Engineer: How does a small protein grip a site made largely of strands and loops, where glutamines, asparagines and backbone groups could just as well hydrogen-bond to water? The target is a bacterial (2Fe-2S) ferredoxin domain-containing protein, possibly one domain of it.

Target sequence: MTPKKLQITLCNTCVRDNYGEGIFATTDSVERAYRERLQGLGADLMPVFQRQNCFNLCENYHCVQVDDRETGVLLKKISDPDKIRSVCEWVKTCAQSGKFEIADSLKSHLAETVKVTA

Starting minibinder: PEFPEPEPGRPVYVVDDEGRRYRIQANYRESDGEEYIVYVVMIFEGNRVVRREYYRRAEDILQ

Backbone model:
């Protein structure tokens, strides 16, 4: 399996509507928190970050999408630093192995499957 | 598909010939400082969205 650069899509609406503090104060600070926890990947495997307005999961903030440009998942309630770390460790595993399979520790956070059409 | 082209803030709800229900919307996305529109098809099981599909062009939706 070939290492693969993934995409992480953050929700601007989750940050705006929930009056977050610290890591969740802005979308910039959320992105920084993810990037800091992904530093072991190197530039070739660092995910591409995207931002999107509402995922329509407001009760399940903060949402984050992770995909490999073909398939992915939308995760719910990634709302503290330990959960961000769990997502980042999973992303590192997927990027380095080239296999995109959700970790057992994140299955309770799975909201939807995703298809990305080119 | 015969439906109005979605615009940000104006979702479209569709039921296909097989009774499958969709919510179709346009979302703003930002990547590398560039903003663009992506089309999102949300697929229901009962009252819950279980899958979503992203398209770059409206004419590709549900093809």
């Amino acid at each position: 399996m070939t290492p693969k650069k993934l995409q992480i899509t953050l929700c601007n609406t989750c940050v705006r509507d929930n009056y977050g503090e610290g890591i969740f104060a802005t979308t910039d600070s959320v992105e920084r928190a993810y990037r800091e926890r992904l530093q072991g990947l190197g530039a070739d495997l660092m995910p591409v970050f995207q931002r999107q307005n509402c995922f329509n999961l407001c009760e399940n903030y903060h949402c984050v999408q992770v995909d490999d440009r073909e398939t992915g998942v939308l995760l719910k309630k990634i709302s503290d630093p330990d959960k961000i770390r769990s997502v980042c460790e999973w992303v590192k595993t997927c990027a380095q192995s080239g296999k995109f399979e959700i970790a057992d520790s994140l299955k309770s956070h799975l909201a939807e499957t995703v298809k990305v059409t080119a | 598909p015969e439906f109005p082209e979605p615009e940000p803030g104006r979702p479209v709800y569709v039921v296909d010939d097989e009774g499958r229900r969709y919510r179709i919307q346009a979302n703003y996305r930002e990547s590398d400082g560039e903003e663009y529109i992506v089309y999102v098809v949300m697929i229901f099981e009962g009252n819950r969205v279980v899958r979503r599909e992203y398209y770059r062009r409206a004419e590709d939706i549900l093809q």

Analyst: It has to replace that water with well-placed partners and fit the surface closely. Every structure and outcome here is computed, so better and worse refer to predictions and never to measured affinity.

Engineer: Each round alters the parent, the best binder so far. What does Asn27→Tyr do in the binder's second strand?

Analyst: Computed binding stays about level, so the parent stands. Asn27 hydrogen-bonds to target Asn53 and the Cys54 backbone. Tyrosine gives up those bonds and lies against target Gln52, Cys54 and Asn56, perhaps an even trade of polar contact for packing.

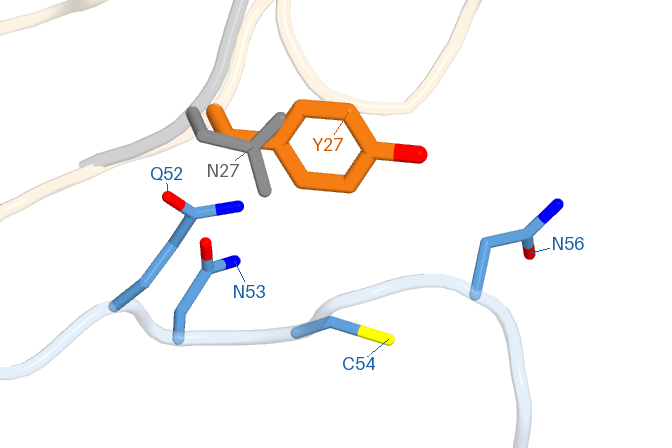
Asn27→Tyr, with the old side chain gray, the new one orange, and target Gln52, Asn53, Cys54 and Asn56 blue. The close-ups each come from a single predicted structure, whose polar contacts are dashed; the text counts only contacts that most of the models share.

Engineer: And Arg48→Asp with Tyr54→Phe, in the fourth strand?

Analyst: The pair ranks far worse, with no reliable bound arrangement. In the parent, Arg48 hydrogen-bonds to the backbone of target Ala111, and Tyr54 to target Gln65. Both replacements lack a side-chain donor, so either could be responsible.

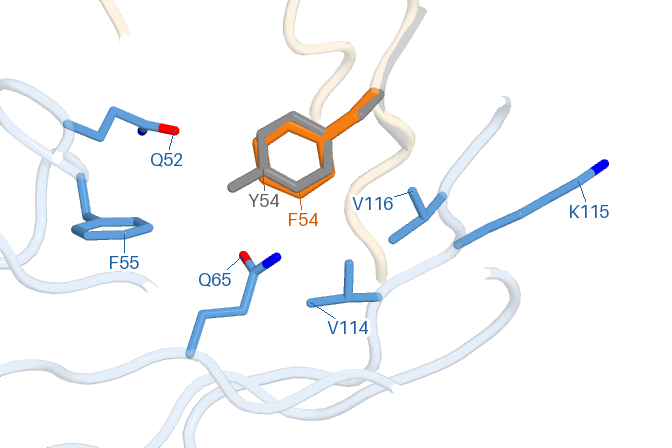
Tyr54→Phe near target Gln65, Val114 and Lys115.

Engineer: What about Gln25→Tyr in the second strand?

Analyst: Predicted affinity decreases. Tyrosine keeps the hydrogen bond to target Asn56, but binder Asn27 and Tyr28 lose bonds to the side chain of target Asn53, with Asn27 switching to its backbone. The ring may unsettle its neighbours.

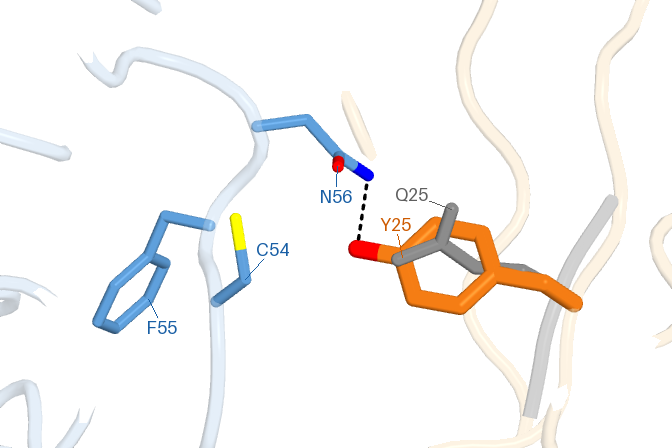
Gln25→Tyr beside target Cys54, Phe55 and Asn56.

Engineer: How do Arg29→Pro, Glu30→Asp and Glu53→Asp fare?

Analyst: Computed binding goes down sharply, and the binder's placement becomes uncertain. The parent's Arg29 bonds to target Gln52, its Glu30 pairs backbones with target Arg51, and its Glu53 rests on target Lys115. Proline lacks an amide hydrogen and could distort the second strand, though its effect is not isolated.

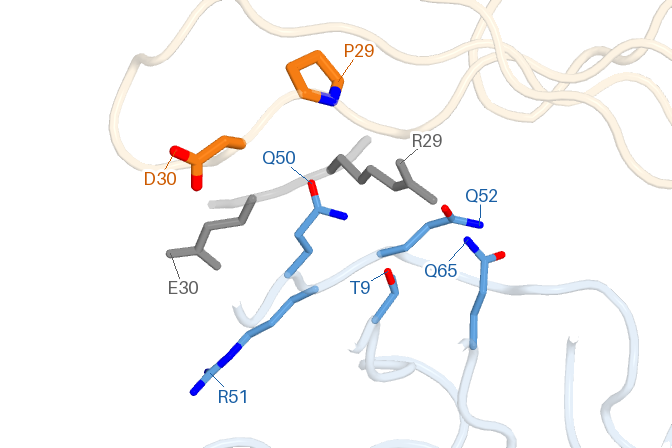
Arg29→Pro and Glu30→Asp overlaid on the parent's pose, near target Gln50, Arg51 and Gln52.

Engineer: What comes of Glu2→Lys with Ser31→Thr?

Analyst: Predicted affinity increases, and this becomes the parent. Ser31, in the second strand, touches target Gln50; threonine keeps that contact and adds a hydrogen bond. Its branched side chain also suits strands. Binder position 2 lies in a loop with no lasting target contact, but its charge reversal may still contribute.

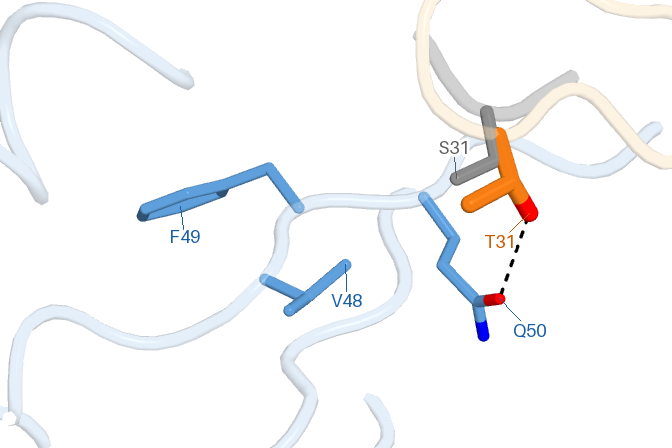
Ser31→Thr beside target Val48, Phe49 and Gln50.

Engineer: And Tyr28→Leu in that same strand?

Analyst: The predicted effect is neutral, and tyrosine stays. Both residues hydrogen-bond to target Asn53 through their backbone, which probably explains why the ring is dispensable.

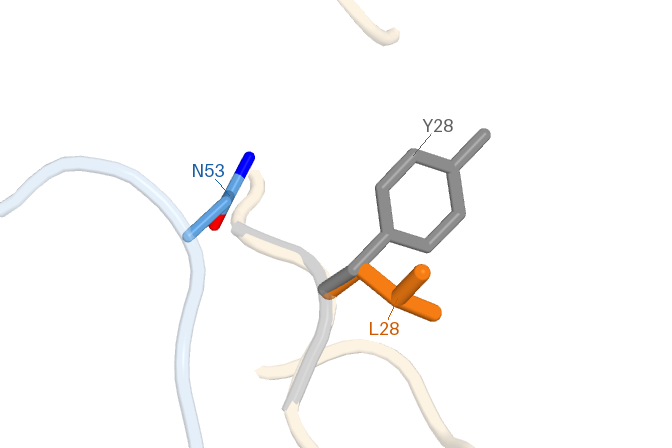
Tyr28→Leu next to target Asn53.

Engineer: What happens with Gln25→Met, Arg52→Ile and Glu53→Gln?

Analyst: The design ranks far worse and has no dependable placement. Besides the parent's contacts from Gln25 to target Asn56 and Glu53 to target Lys115, much is at stake at binder Arg52. From the fourth strand, it forms a salt bridge with target Glu112, bonds to the target's Phe55 backbone and lies against Phe55 and Leu74. Isoleucine cannot supply those polar interactions, one plausible cause.

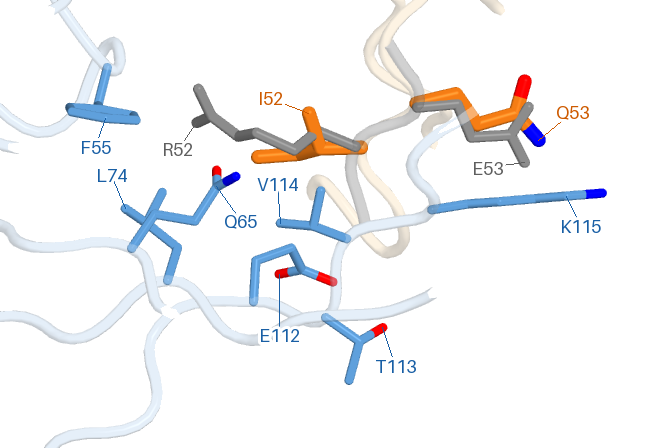
Arg52→Ile and Glu53→Gln near target Phe55, Leu74, Glu112 and Lys115.

Engineer: What about Arg29→Tyr alone?

Analyst: The predicted effect is strongly negative. Like arginine, tyrosine touches target Gln50 and hydrogen-bonds to Gln52, and it adds packing against target Thr9 and Gln52. Binder Asn27 shifts a bond from target Asn53 to Gln52. These contacts do not explain so large a drop.

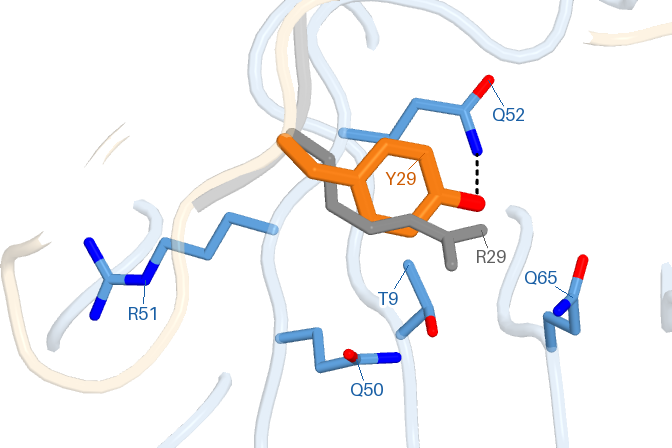
Arg29→Tyr among target Thr9, Gln50 and Gln52.

Engineer: What do Arg23→Ala, Tyr54→Arg and Tyr55→Leu do together?

Analyst: Predicted affinity decreases steeply, leaving no trustworthy model of the complex. The parent's Arg23, in the second strand, only grazes target Asn56. In the fourth, Tyr54 bonds to target Gln65 and lies against Gln65 and Val114, while Tyr55 rests on target Thr117. Losing two flat rings seems the likelier cause, but the three substitutions cannot be separated.

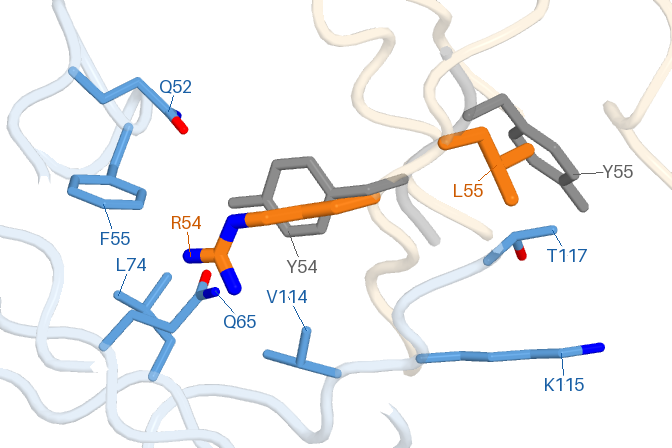
Tyr54→Arg and Tyr55→Leu overlaid on the parent's pose, near target Gln65, Val114 and Thr117.

Engineer: How does Asn27→Tyr behave on the parent carrying Thr31?

Analyst: It again ranks about the same and is not kept. Tyrosine loses the bonds to target Asn53 and Cys54 and makes one to Asn56, while binder Gln25 and Met42 lose hold of that residue. Contacts seem merely redistributed.

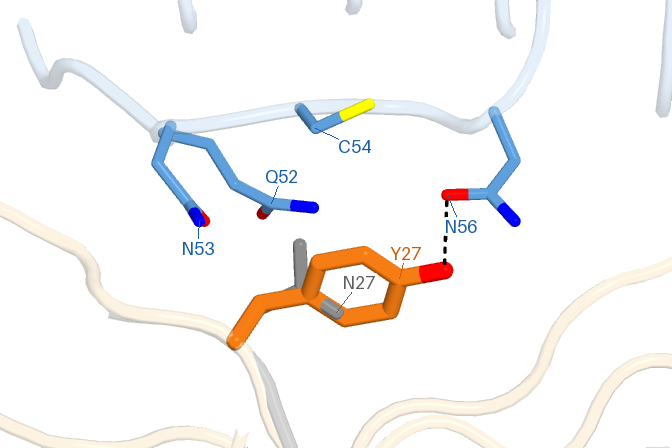
Asn27→Tyr beside target Gln52, Asn53, Cys54 and Asn56.

Engineer: And Arg29→Ile?

Analyst: Computed binding goes up, and Ile29 joins the parent. Isoleucine gives up arginine's hydrogen bond and settles against target Gln50 and Gln52. Binder Asn27 and Tyr54 now bond to target Gln52, but they also do so with Tyr29, so that cannot be the whole reason. A compact, strand-favouring side chain may fit the glutamines' carbon stretches better than a long chain or a ring. Elsewhere, binder Arg51 gains a bond to target Thr113 and no longer sits near the like charge of target Lys115, which could also help.

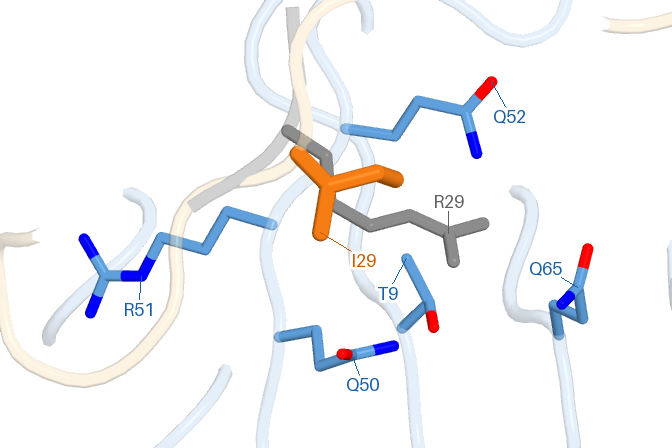
Arg29→Ile near target Thr9, Gln50 and Gln52.

Engineer: What follows from Glu30→Arg with Arg52→Met?

Analyst: This round ranks far worse. Binder position 30 keeps its backbone pairing with target Arg51. Methionine still touches target Phe55, but loses the bond to its backbone, the Glu112 salt bridge and the packing against Leu74 and Val114. Binder Val50 also stops pairing with target Thr113. That points toward position 52, without excluding the charge reversal at 30.

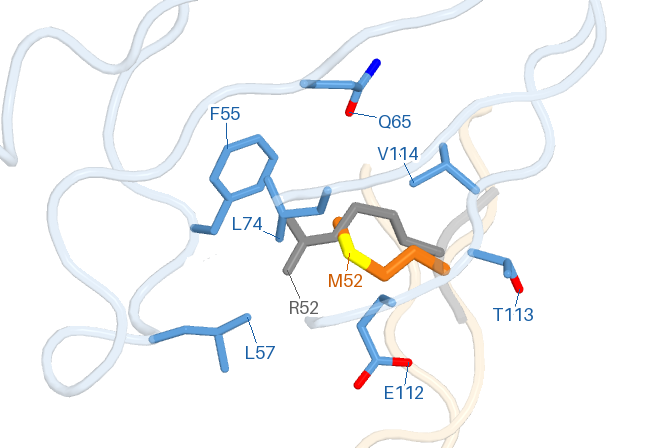
Arg52→Met among target Phe55, Leu74, Glu112 and Val114.

Engineer: How about Ile29→Leu, Glu30→Asp and Arg52→Leu?

Analyst: Computed binding goes down a long way, and the bound geometry is unresolved. Leucine at 52 cannot reproduce the salt bridge to target Glu112. The other substitutions are less suited to strands than the residues they replace, so they might also loosen the binder along target Gln50 to Gln52.

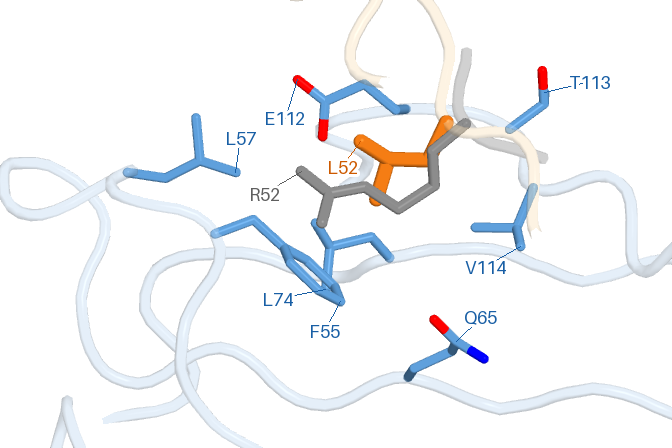
Arg52→Leu near target Phe55, Leu74 and Glu112.

Engineer: What is the effect of Pro4→Asn, Ala26→Leu and Leu62→Phe?

Analyst: The predicted effect is positive, and all three carry forward. Binder positions 4 and 62 lie in loops and 26 in the second strand; none holds a steady target contact before or after. Binder Tyr28 gains packing against target Asn53, and Met42 regains it against target Asn56. An adjustment of the binder's own fold is possible, but the contacts single out no substitution.

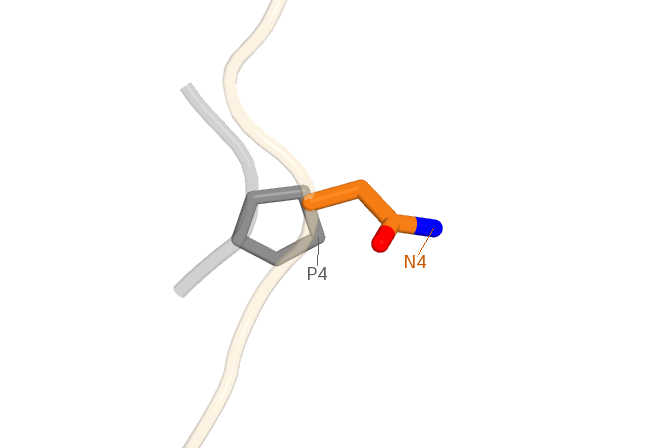
Pro4→Asn, with no target residue near enough to appear.

Engineer: And Tyr28→Ser, Arg52→Glu and Glu53→Trp?

Analyst: Predicted affinity decreases greatly, with no credible bound arrangement. Glutamate at 52 would put a negative charge where arginine pairs with target Glu112, so repulsion is plausible. Serine also removes the ring lying against target Asn53, and tryptophan adds bulk by target Lys115; either might share the blame.

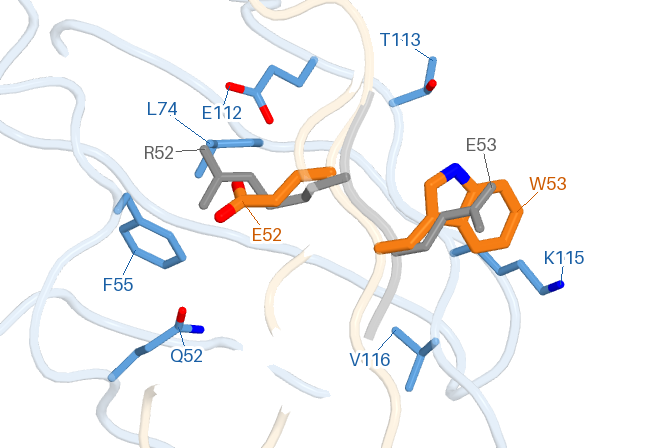
Arg52→Glu and Glu53→Trp overlaid on the parent's pose, near target Phe55, Glu112 and Lys115.

Engineer: What about Glu30→Leu with Tyr54→His?

Analyst: The predicted effect is large and negative. Leucine preserves the backbone pairing with target Arg51, although binder Tyr36 loses its bond to target Gln50. The parent's Tyr54 bonds to target Gln52 and Gln65, lies against both and against Val114 and Val116, and pairs backbones with target Lys115 and Thr117. Histidine keeps only the Lys115 pairing. Its smaller ring probably cannot span this patch, though the leucine may contribute too.

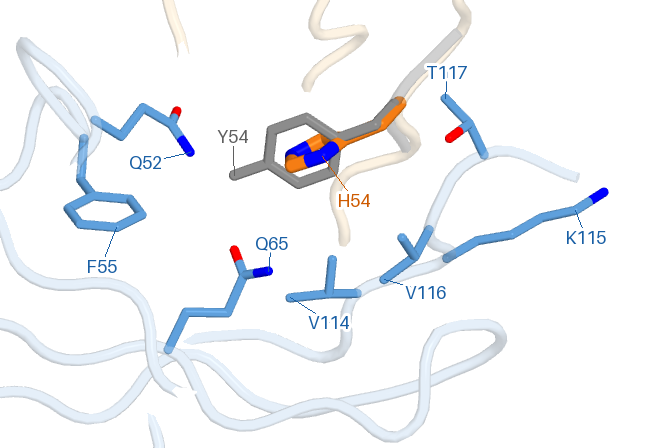
Tyr54→His among target Gln52, Gln65, Val114 and Val116.

Engineer: Which design ranks best overall?

Analyst: The one with Glu2→Lys, Pro4→Asn, Ala26→Leu, Arg29→Ile, Ser31→Thr and Leu62→Phe. It ranks far better than the start, and its interface is confidently predicted.

Final sequence: PKFNEPEPGRPVYVVDDEGRRYRIQLNYIETDGEEYIVYVVMIFEGNRVVRREYYRRAEDIFQ

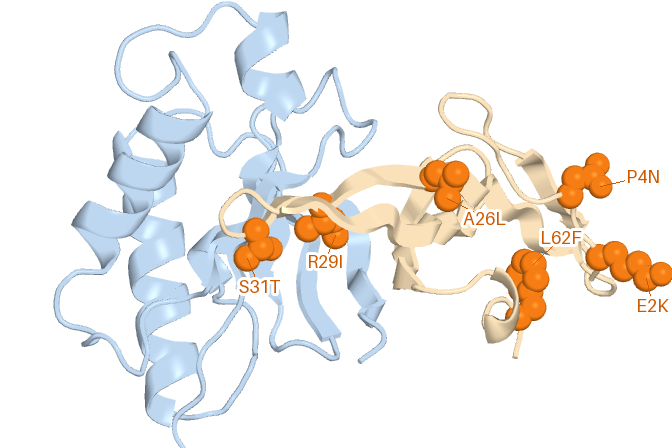
The final complex, with the target pale blue, the binder pale orange, and side chains that differ from the start as orange spheres.

Engineer: So what does this target want from a binder?

Analyst: The predictions favour two stretches of backbone pairing: binder positions 28 and 30 with target Asn53 and Arg51, and binder positions 50, 52 and 54 with target Thr113, Lys115 and Thr117. They favour a long, positive arginine at 52, reaching target Glu112 and Phe55, and a tyrosine at 54 that both packs and hydrogen-bonds. Every design replacing either ranks far worse, though always alongside other substitutions.

Along target Gln50 and Gln52, they prefer branched side chains: isoleucine at 29 and, less certainly, threonine at 31. Position 27 tolerates tyrosine, and 28 leucine. They argue against tyrosine at 25 or 29, and probably against proline or aspartate within the pairing strands.